User: The target is a NUDIX domain-containing protein from Actinomadura litoris.

Target sequence: MTDVYRKVSALVVRDGCVLTITASRHPDIYCMPGGPAVEGESHEATLDRELAAELGTGLAGLTYVDRFEAVSGIDGALVLTELYRVELTGEPAAVQPGRALRWVHPFDQDVEVSTSVHGVLHHAIGAGLLHAALDQPPHPA

Starting minibinder: SEAEEFAAAVLRFLERNGDRLTPDEVEFLIRQVLRALERVDDPEERAALLEALDRAYGFFMEARDRALRARQ

Predicted starting complex, target first:
Amino acid sequence: MTDVYRKVSALVVRDGCVLTITASRHPDIYCMPGGPAVEGESHEATLDRELAAELGTGLAGLTYVDRFEAVSGIDGALVLTELYRVELTGEPAAVQPGRALRWVHPFDQDVEVSTSVHGVLHHAIGAGLLHAALDQPPHPA
Amino acid sequence: SEAEEFAAAVLRFLERNGDRLTPDEVEFLIRQVLRALERVDDPEERAALLEALDRAYGFFMEARDRALRARQ
């Protein structure tokens, strides 16, 4: 029963890009919105609370995508990600001080992302979720 | 089939050259695979192209990371 670190993450797609937010301790690294899974709490409840805290929005829709593991490039911890496709109730904003949002294009070359974002982009490409974005140029740096 | 042969060629090229490719070069290959994928409905042909796409995107992420590190 030893969980290394279990995270519930929201895949929010707009115009073929994935919504990310800077890590609180590493403001130059973009991570997936979401937070740690909590015993006794559904993943929907976890995301509802965490997205309100990070993005100032609620959930309008939720669909399970997959789970995957990645080793954190920051501290080497094994992170088990439970990924959900999410529709937000409104426009996301970086509501916590010092954090920033970015809509990451799969071909962006000027952004540092967490290994979890790598895994999300890799999975989403393989599952066909972002193929329309791949026909468009990446956002300018 | 033509699609399966193309997918295999992409995989061989990436295995031989991928660690030396720039992100732009890998992106070009990925866009060719996506074009091929748009023309194909057969499940086995699609599976081959999707495998090539998955592997190519892995090379893209590594190429991007190399380029970012070089700019530091």

Advisor: Every structure and effect here is computed, with no experimental confirmation.

User: What do I30A and L34F together do to predicted binding?

Advisor: They weaken it greatly. In binder helix 2, I30 rests on target F107, and L34 on target H131 and L134. The mutant docks differently, and neither replacement keeps a steady contact. The starting design remains the parent sequence, the best so far.

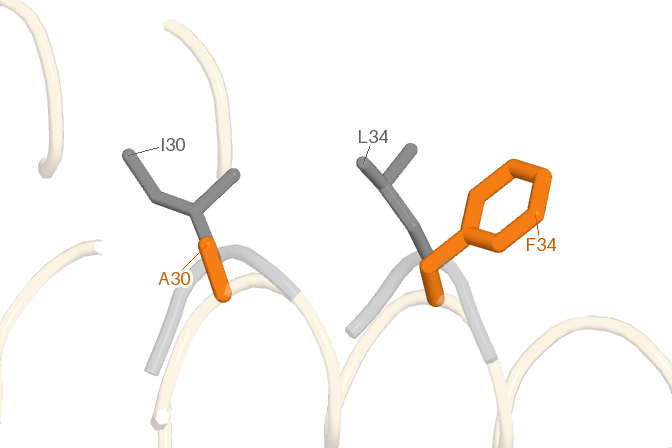
I30A and L34F with the old binder overlaid on the new pose; old side chains are gray, new ones orange and target residues, where drawn, blue. The close-ups each come from a single predicted structure, whose polar contacts are dashed; only those that persist from model to model count as bonds in the text.

User: Tell me whether Y57M with R64N affects binding.

Advisor: It seems to: predicted binding falls sharply. In binder helix 3, Y57 lies against target P106, F107, L121, H122 and I125 and hydrogen-bonds to the P106 backbone, while R64 bonds to target H118 and the V111 backbone. Methionine lacks the ring and hydroxyl, and asparagine the reach, which may explain why no reliable pose emerges.

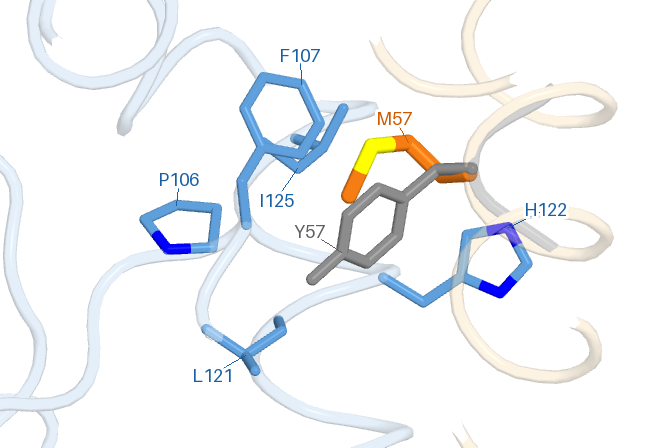
Y57M, overlaid on the parent's pose, near target P106, F107, L121, H122 and I125.

User: What is the net effect of P23L, R31Y and G58L?

Advisor: A large predicted loss, with no dependable pose. Binder P23 originally touches target Q109, and G58 grazes target H122. R31 lies on target F107 and hydrogen-bonds to the L134 and Q136 backbones, a bridge tyrosine probably cannot reproduce, though any of the three could be responsible.

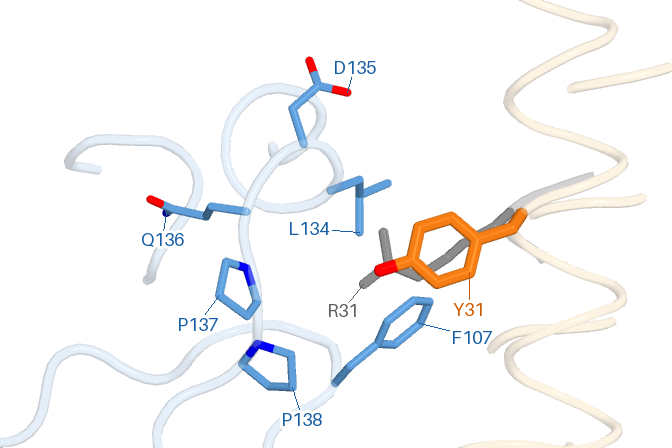
R31Y near target F107 and L134 through P138.

User: Relative to the parent sequence, is the R31E, F60N mutant tighter or looser?

Advisor: Much looser, the prediction says. Both original side chains cover target F107, from helices 2 and 3. The binder now sits differently, with E31 only brushing target H122 and N60 holding nothing steadily. Shorter, polar groups probably cover that ring poorly.

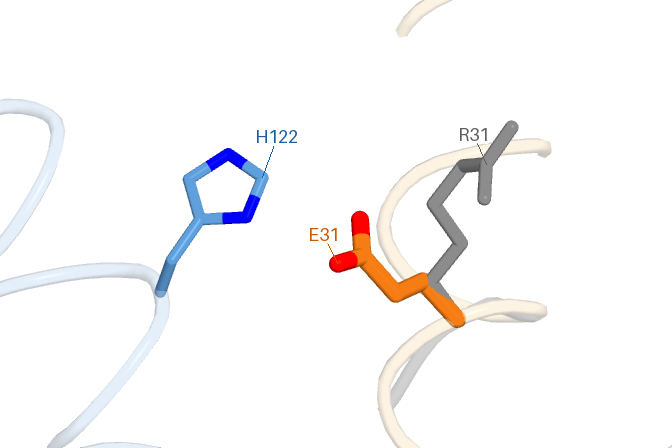
R31E near target H122, with the old binder overlaid on the new pose.

User: Does P23E with L34I weaken or strengthen the association?

Advisor: It is predicted to weaken it greatly. Yet binder E23 still meets target Q109, I34 still meets target H131 and L134, and binder R64 gains a hydrogen bond to the target D108 backbone. The contacts don't explain the loss.

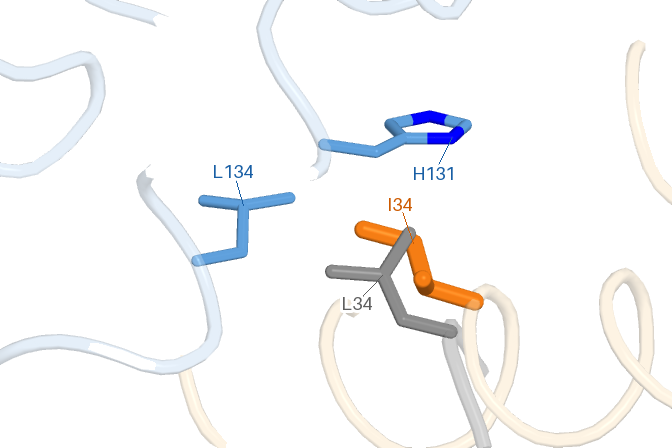
L34I beside target H131 and L134.

User: I only have budget for mutants that improve binding. Does E38R with Y57K qualify?

Advisor: It doesn't; predicted binding drops steeply, and the pose is unresolved. E38R removes a like-charge pairing with target D135, but Y57K puts a charge where the binder's ring fills a largely hydrophobic patch. That plausibly outweighs any relief.

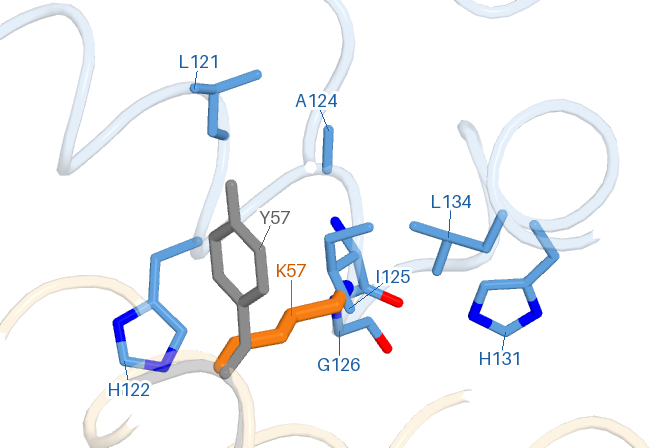
Y57K, overlaid on the parent's pose, near target L121, H122, I125 and L134.

User: What do E27D, G58A and L68Y do to binding?

Advisor: They weaken it greatly in the prediction, leaving no trustworthy pose. Binder E27 leans on target F107, which the shorter aspartate may not reach. G58 and L68, both in helix 3, only skim the target, so extra bulk there could also matter.

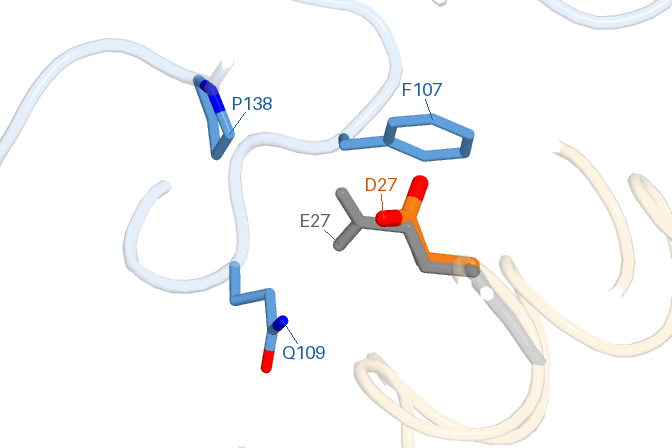
E27D, overlaid on the parent's pose, near target F107, Q109 and P138.

User: Tell me whether L50R with R64K affects binding.

Advisor: It seems to: predicted binding improves, making this the parent sequence. Binder position 50 stays peripheral, near target G126. K64 keeps arginine's contact with target Q109 and its bond to the V111 backbone, but loses the H118 bond. Elsewhere, binder F60 reaches target Q109 and R71 forms a salt bridge with target D110, while a few contacts go, including R31's bond to target Q136. A better fit along the Q109 loop may account for the gain.

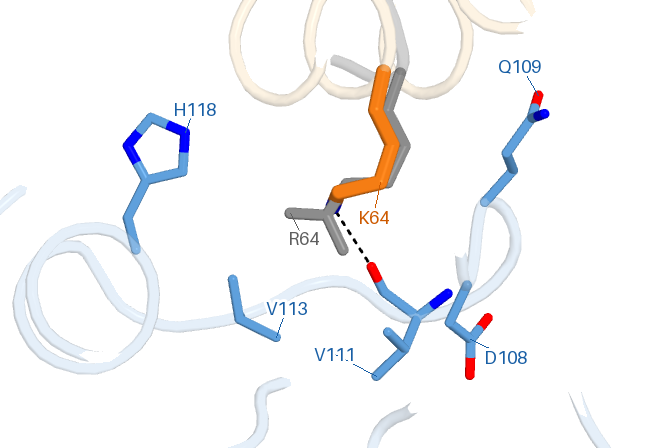
R64K near target D108, Q109, V111, V113 and H118.

User: What is the net effect of D24I and L53Q on this parent sequence?

Advisor: A large predicted loss. Isoleucine cannot make binder D24's hydrogen bond to target Q109, and the polar Q53 merely grazes target I125, where leucine sat snugly. Binder R71 also loses its links to target Q109 and D110.

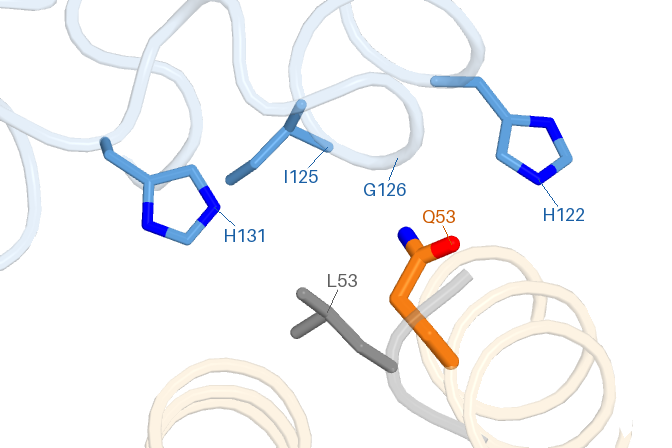
L53Q near target H122, I125, G126 and H131.

User: Is the R50F, G58T mutant a tighter or looser binder?

Advisor: Looser, as modelled. Binder F50 settles against target G126, and a backbone hydrogen bond to target H122 now comes from T58 instead of D54. That exchange offers no clear reason for the decline.

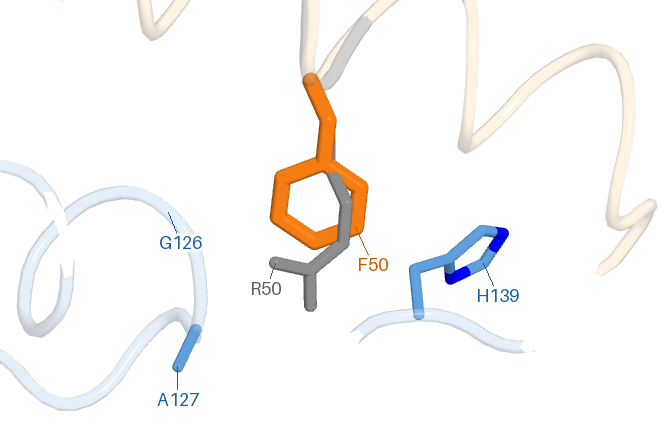
R50F near target G126, A127 and H139, with the old binder overlaid on the new pose.

User: Do I30Y, Y57F and G58F weaken or strengthen the association?

Advisor: They are predicted to weaken it greatly. The binder shifts pose, and none of the three holds a steady contact. F57 lacks the hydroxyl for the target P106 backbone, and new rings at 30 and 58 may crowd target F107 and H122.

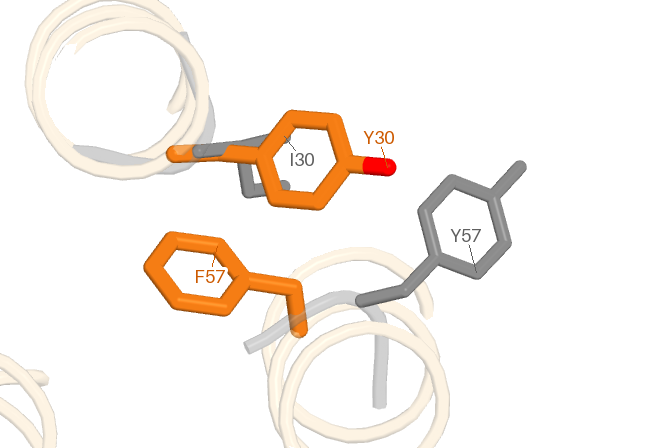
Y57F and I30Y, with the old binder overlaid on the new pose.

User: On my budget, does R50F with L68F and R71Q qualify?

Advisor: It doesn't; predicted binding goes far down. Neutral Q71 loses the salt bridge to target D110, F68 gives up leucine's contact with that residue, and F50 stays marginal. Binder K64 also loses its bond to target V111, so a loosened hold on this loop is a likely cause.

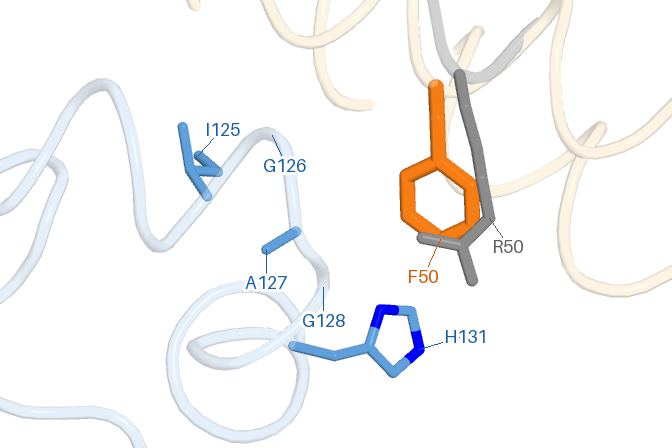
R50F near target I125 through G128 and H131.

User: What do L34F, D54L and A67K do to binding?

Advisor: They strengthen predicted binding, and all three enter the parent sequence. Binder F34 adds target H131 to its L134 contact. L54 keeps the backbone bond to target H122 and extends to G126. Where alanine had no steady contact, K67 hydrogen-bonds to target Q109 and pairs with the acidic D110. The credit can't be divided, but F34 is evidently tolerated here, which points toward I30A in the first mutant's loss.

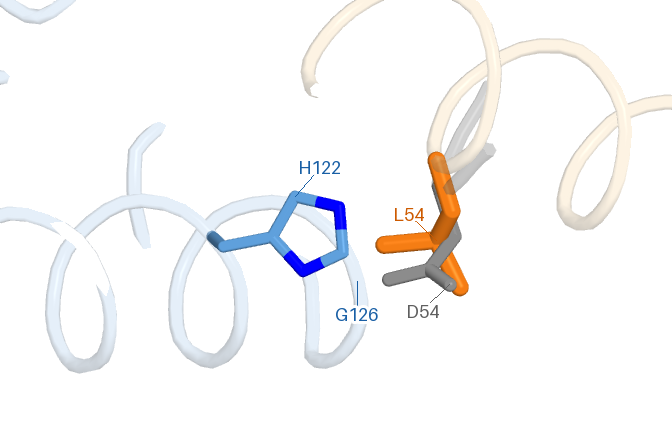
D54L beside target H122 and G126.

User: Tell me whether E27W with L68R affects binding.

Advisor: It seems to: predicted binding weakens severely, and no convincing pose remains. Binder E27 sits against target F107, and L68 against target D110. Arginine might seem suited to that acid, but either it or the bulky tryptophan may not fit.

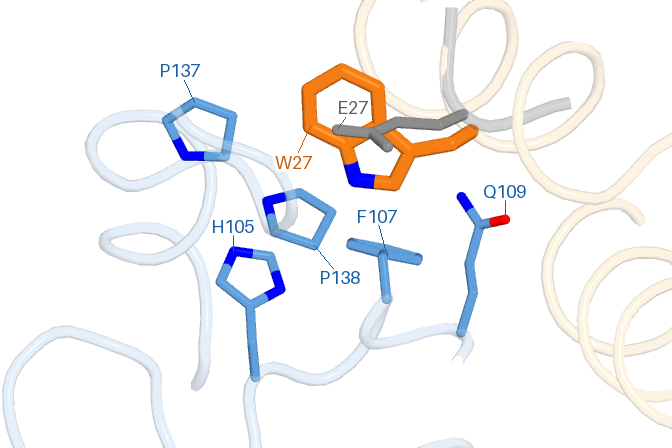
E27W near target H105, F107, Q109, P137 and P138.

User: What is the net effect of R31W and M61N?

Advisor: A large predicted loss. Binder W31 spreads over target F107 and Q136 through P138 but loses arginine's hydrogen bond to the Q136 backbone. N61 touches target H118, as methionine does. Broader contact may not make up for that bond.

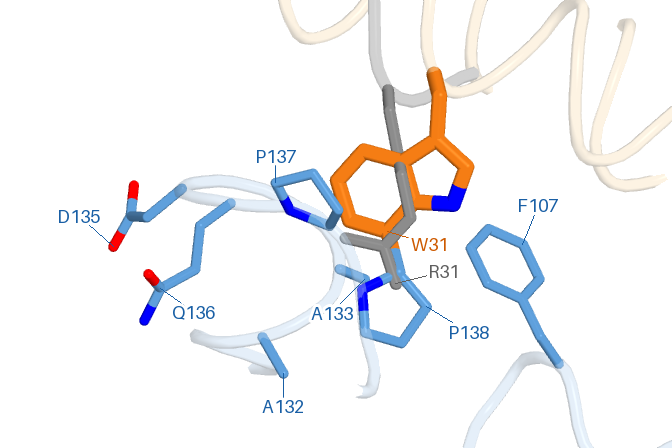
R31W near target F107 and D135 through P138.

User: Is the F34A, R71G mutant tighter or looser?

Advisor: Looser, by prediction. The small A34 keeps target L134 but misses H131, and G71 has no side chain to pair with target D110. Binder K64 and K67 also lose some hold on that loop.

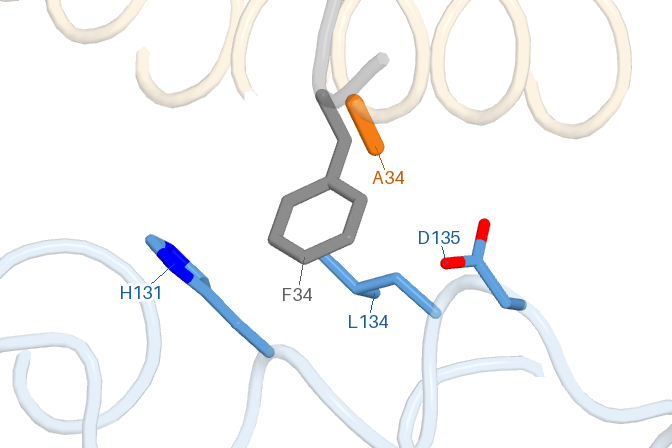
F34A near target H131, L134 and D135.

User: Does F60Y with R71K weaken or strengthen the association?

Advisor: It is expected to weaken it. Binder Y60 gains a hydrogen bond to the target F107 backbone but leaves Q109. K71 keeps its salt bridge to target D110, while K67 loses its own. These conservative changes may unsettle their neighbors.

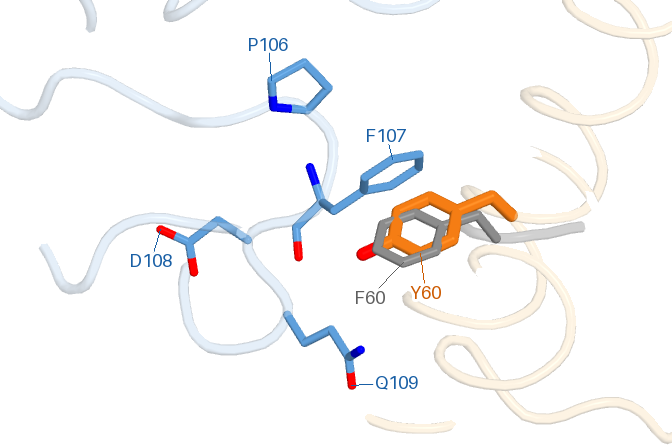
F60Y near target P106 through Q109.

User: Does M61Q with Q72R qualify for my budget?

Advisor: It qualifies; predicted binding goes up, and both changes are kept. Binder Q61 still lies against target H118 and adds a hydrogen bond to its backbone, which methionine and the shorter asparagine do not make. Position 72, at the binder's tip, has no steady contact before or after, so Q61 is the likelier contributor, though it isn't tested alone.

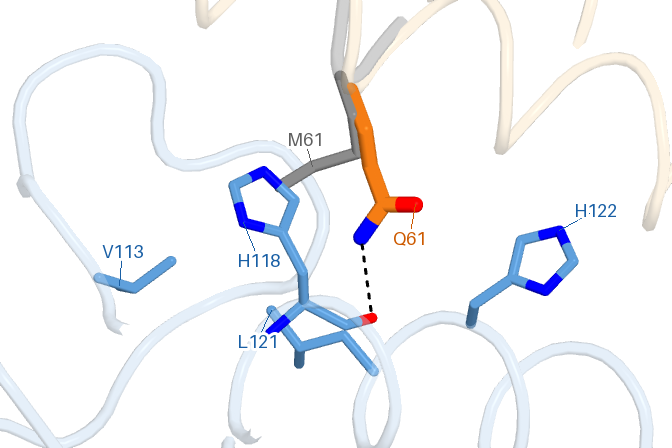
M61Q near target V113, H118, L121 and H122.

User: Which design is best overall?

Advisor: That last mutant, carrying L34F, L50R, D54L, M61Q, R64K, A67K and Q72R. It has a confidently modelled interface and is predicted to bind far better than the start.

Final sequence: SEAEEFAAAVLRFLERNGDRLTPDEVEFLIRQVFRALERVDDPEERAALREALLRAYGFFQEAKDRKLRARR

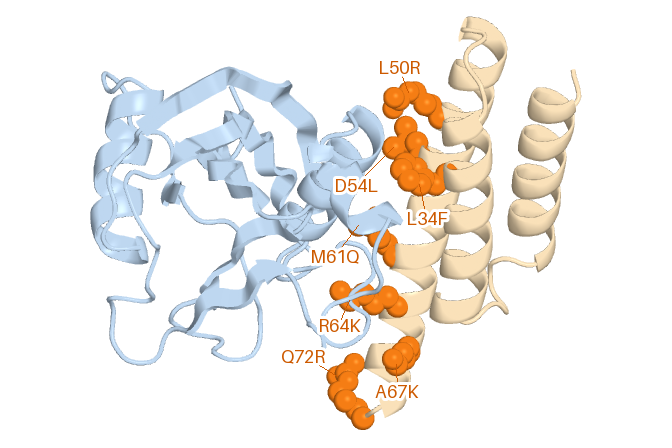
The final complex, with the target pale blue, the binder pale orange and side chains that differ from the start as orange spheres.

User: What does this target want from a binder?

Advisor: Changes always come in groups, so single-position preferences are inferences. The predictions favor enclosing target F107 with binder E27, I30, R31, Y57 and F60. Tyrosine at 57 and arginine at 31 combine that packing with hydrogen bonds to the target backbone, and every mutant replacing either fares far worse.

Along the target loop from D108 to V111, they favor binder D24 bonding to Q109, leucine at 68, and positive side chains: K64 for the backbone, K67 and R71 for D110. Hydrophobic F34 suits target H131 and L134, L54 suits H122, and glutamine at 61 reaches the H118 backbone.

They disfavor shrinking or enlarging binder residues 27 and 30, putting polar groups at 53 or 60, replacing G58 with anything larger, and removing the charge at 71.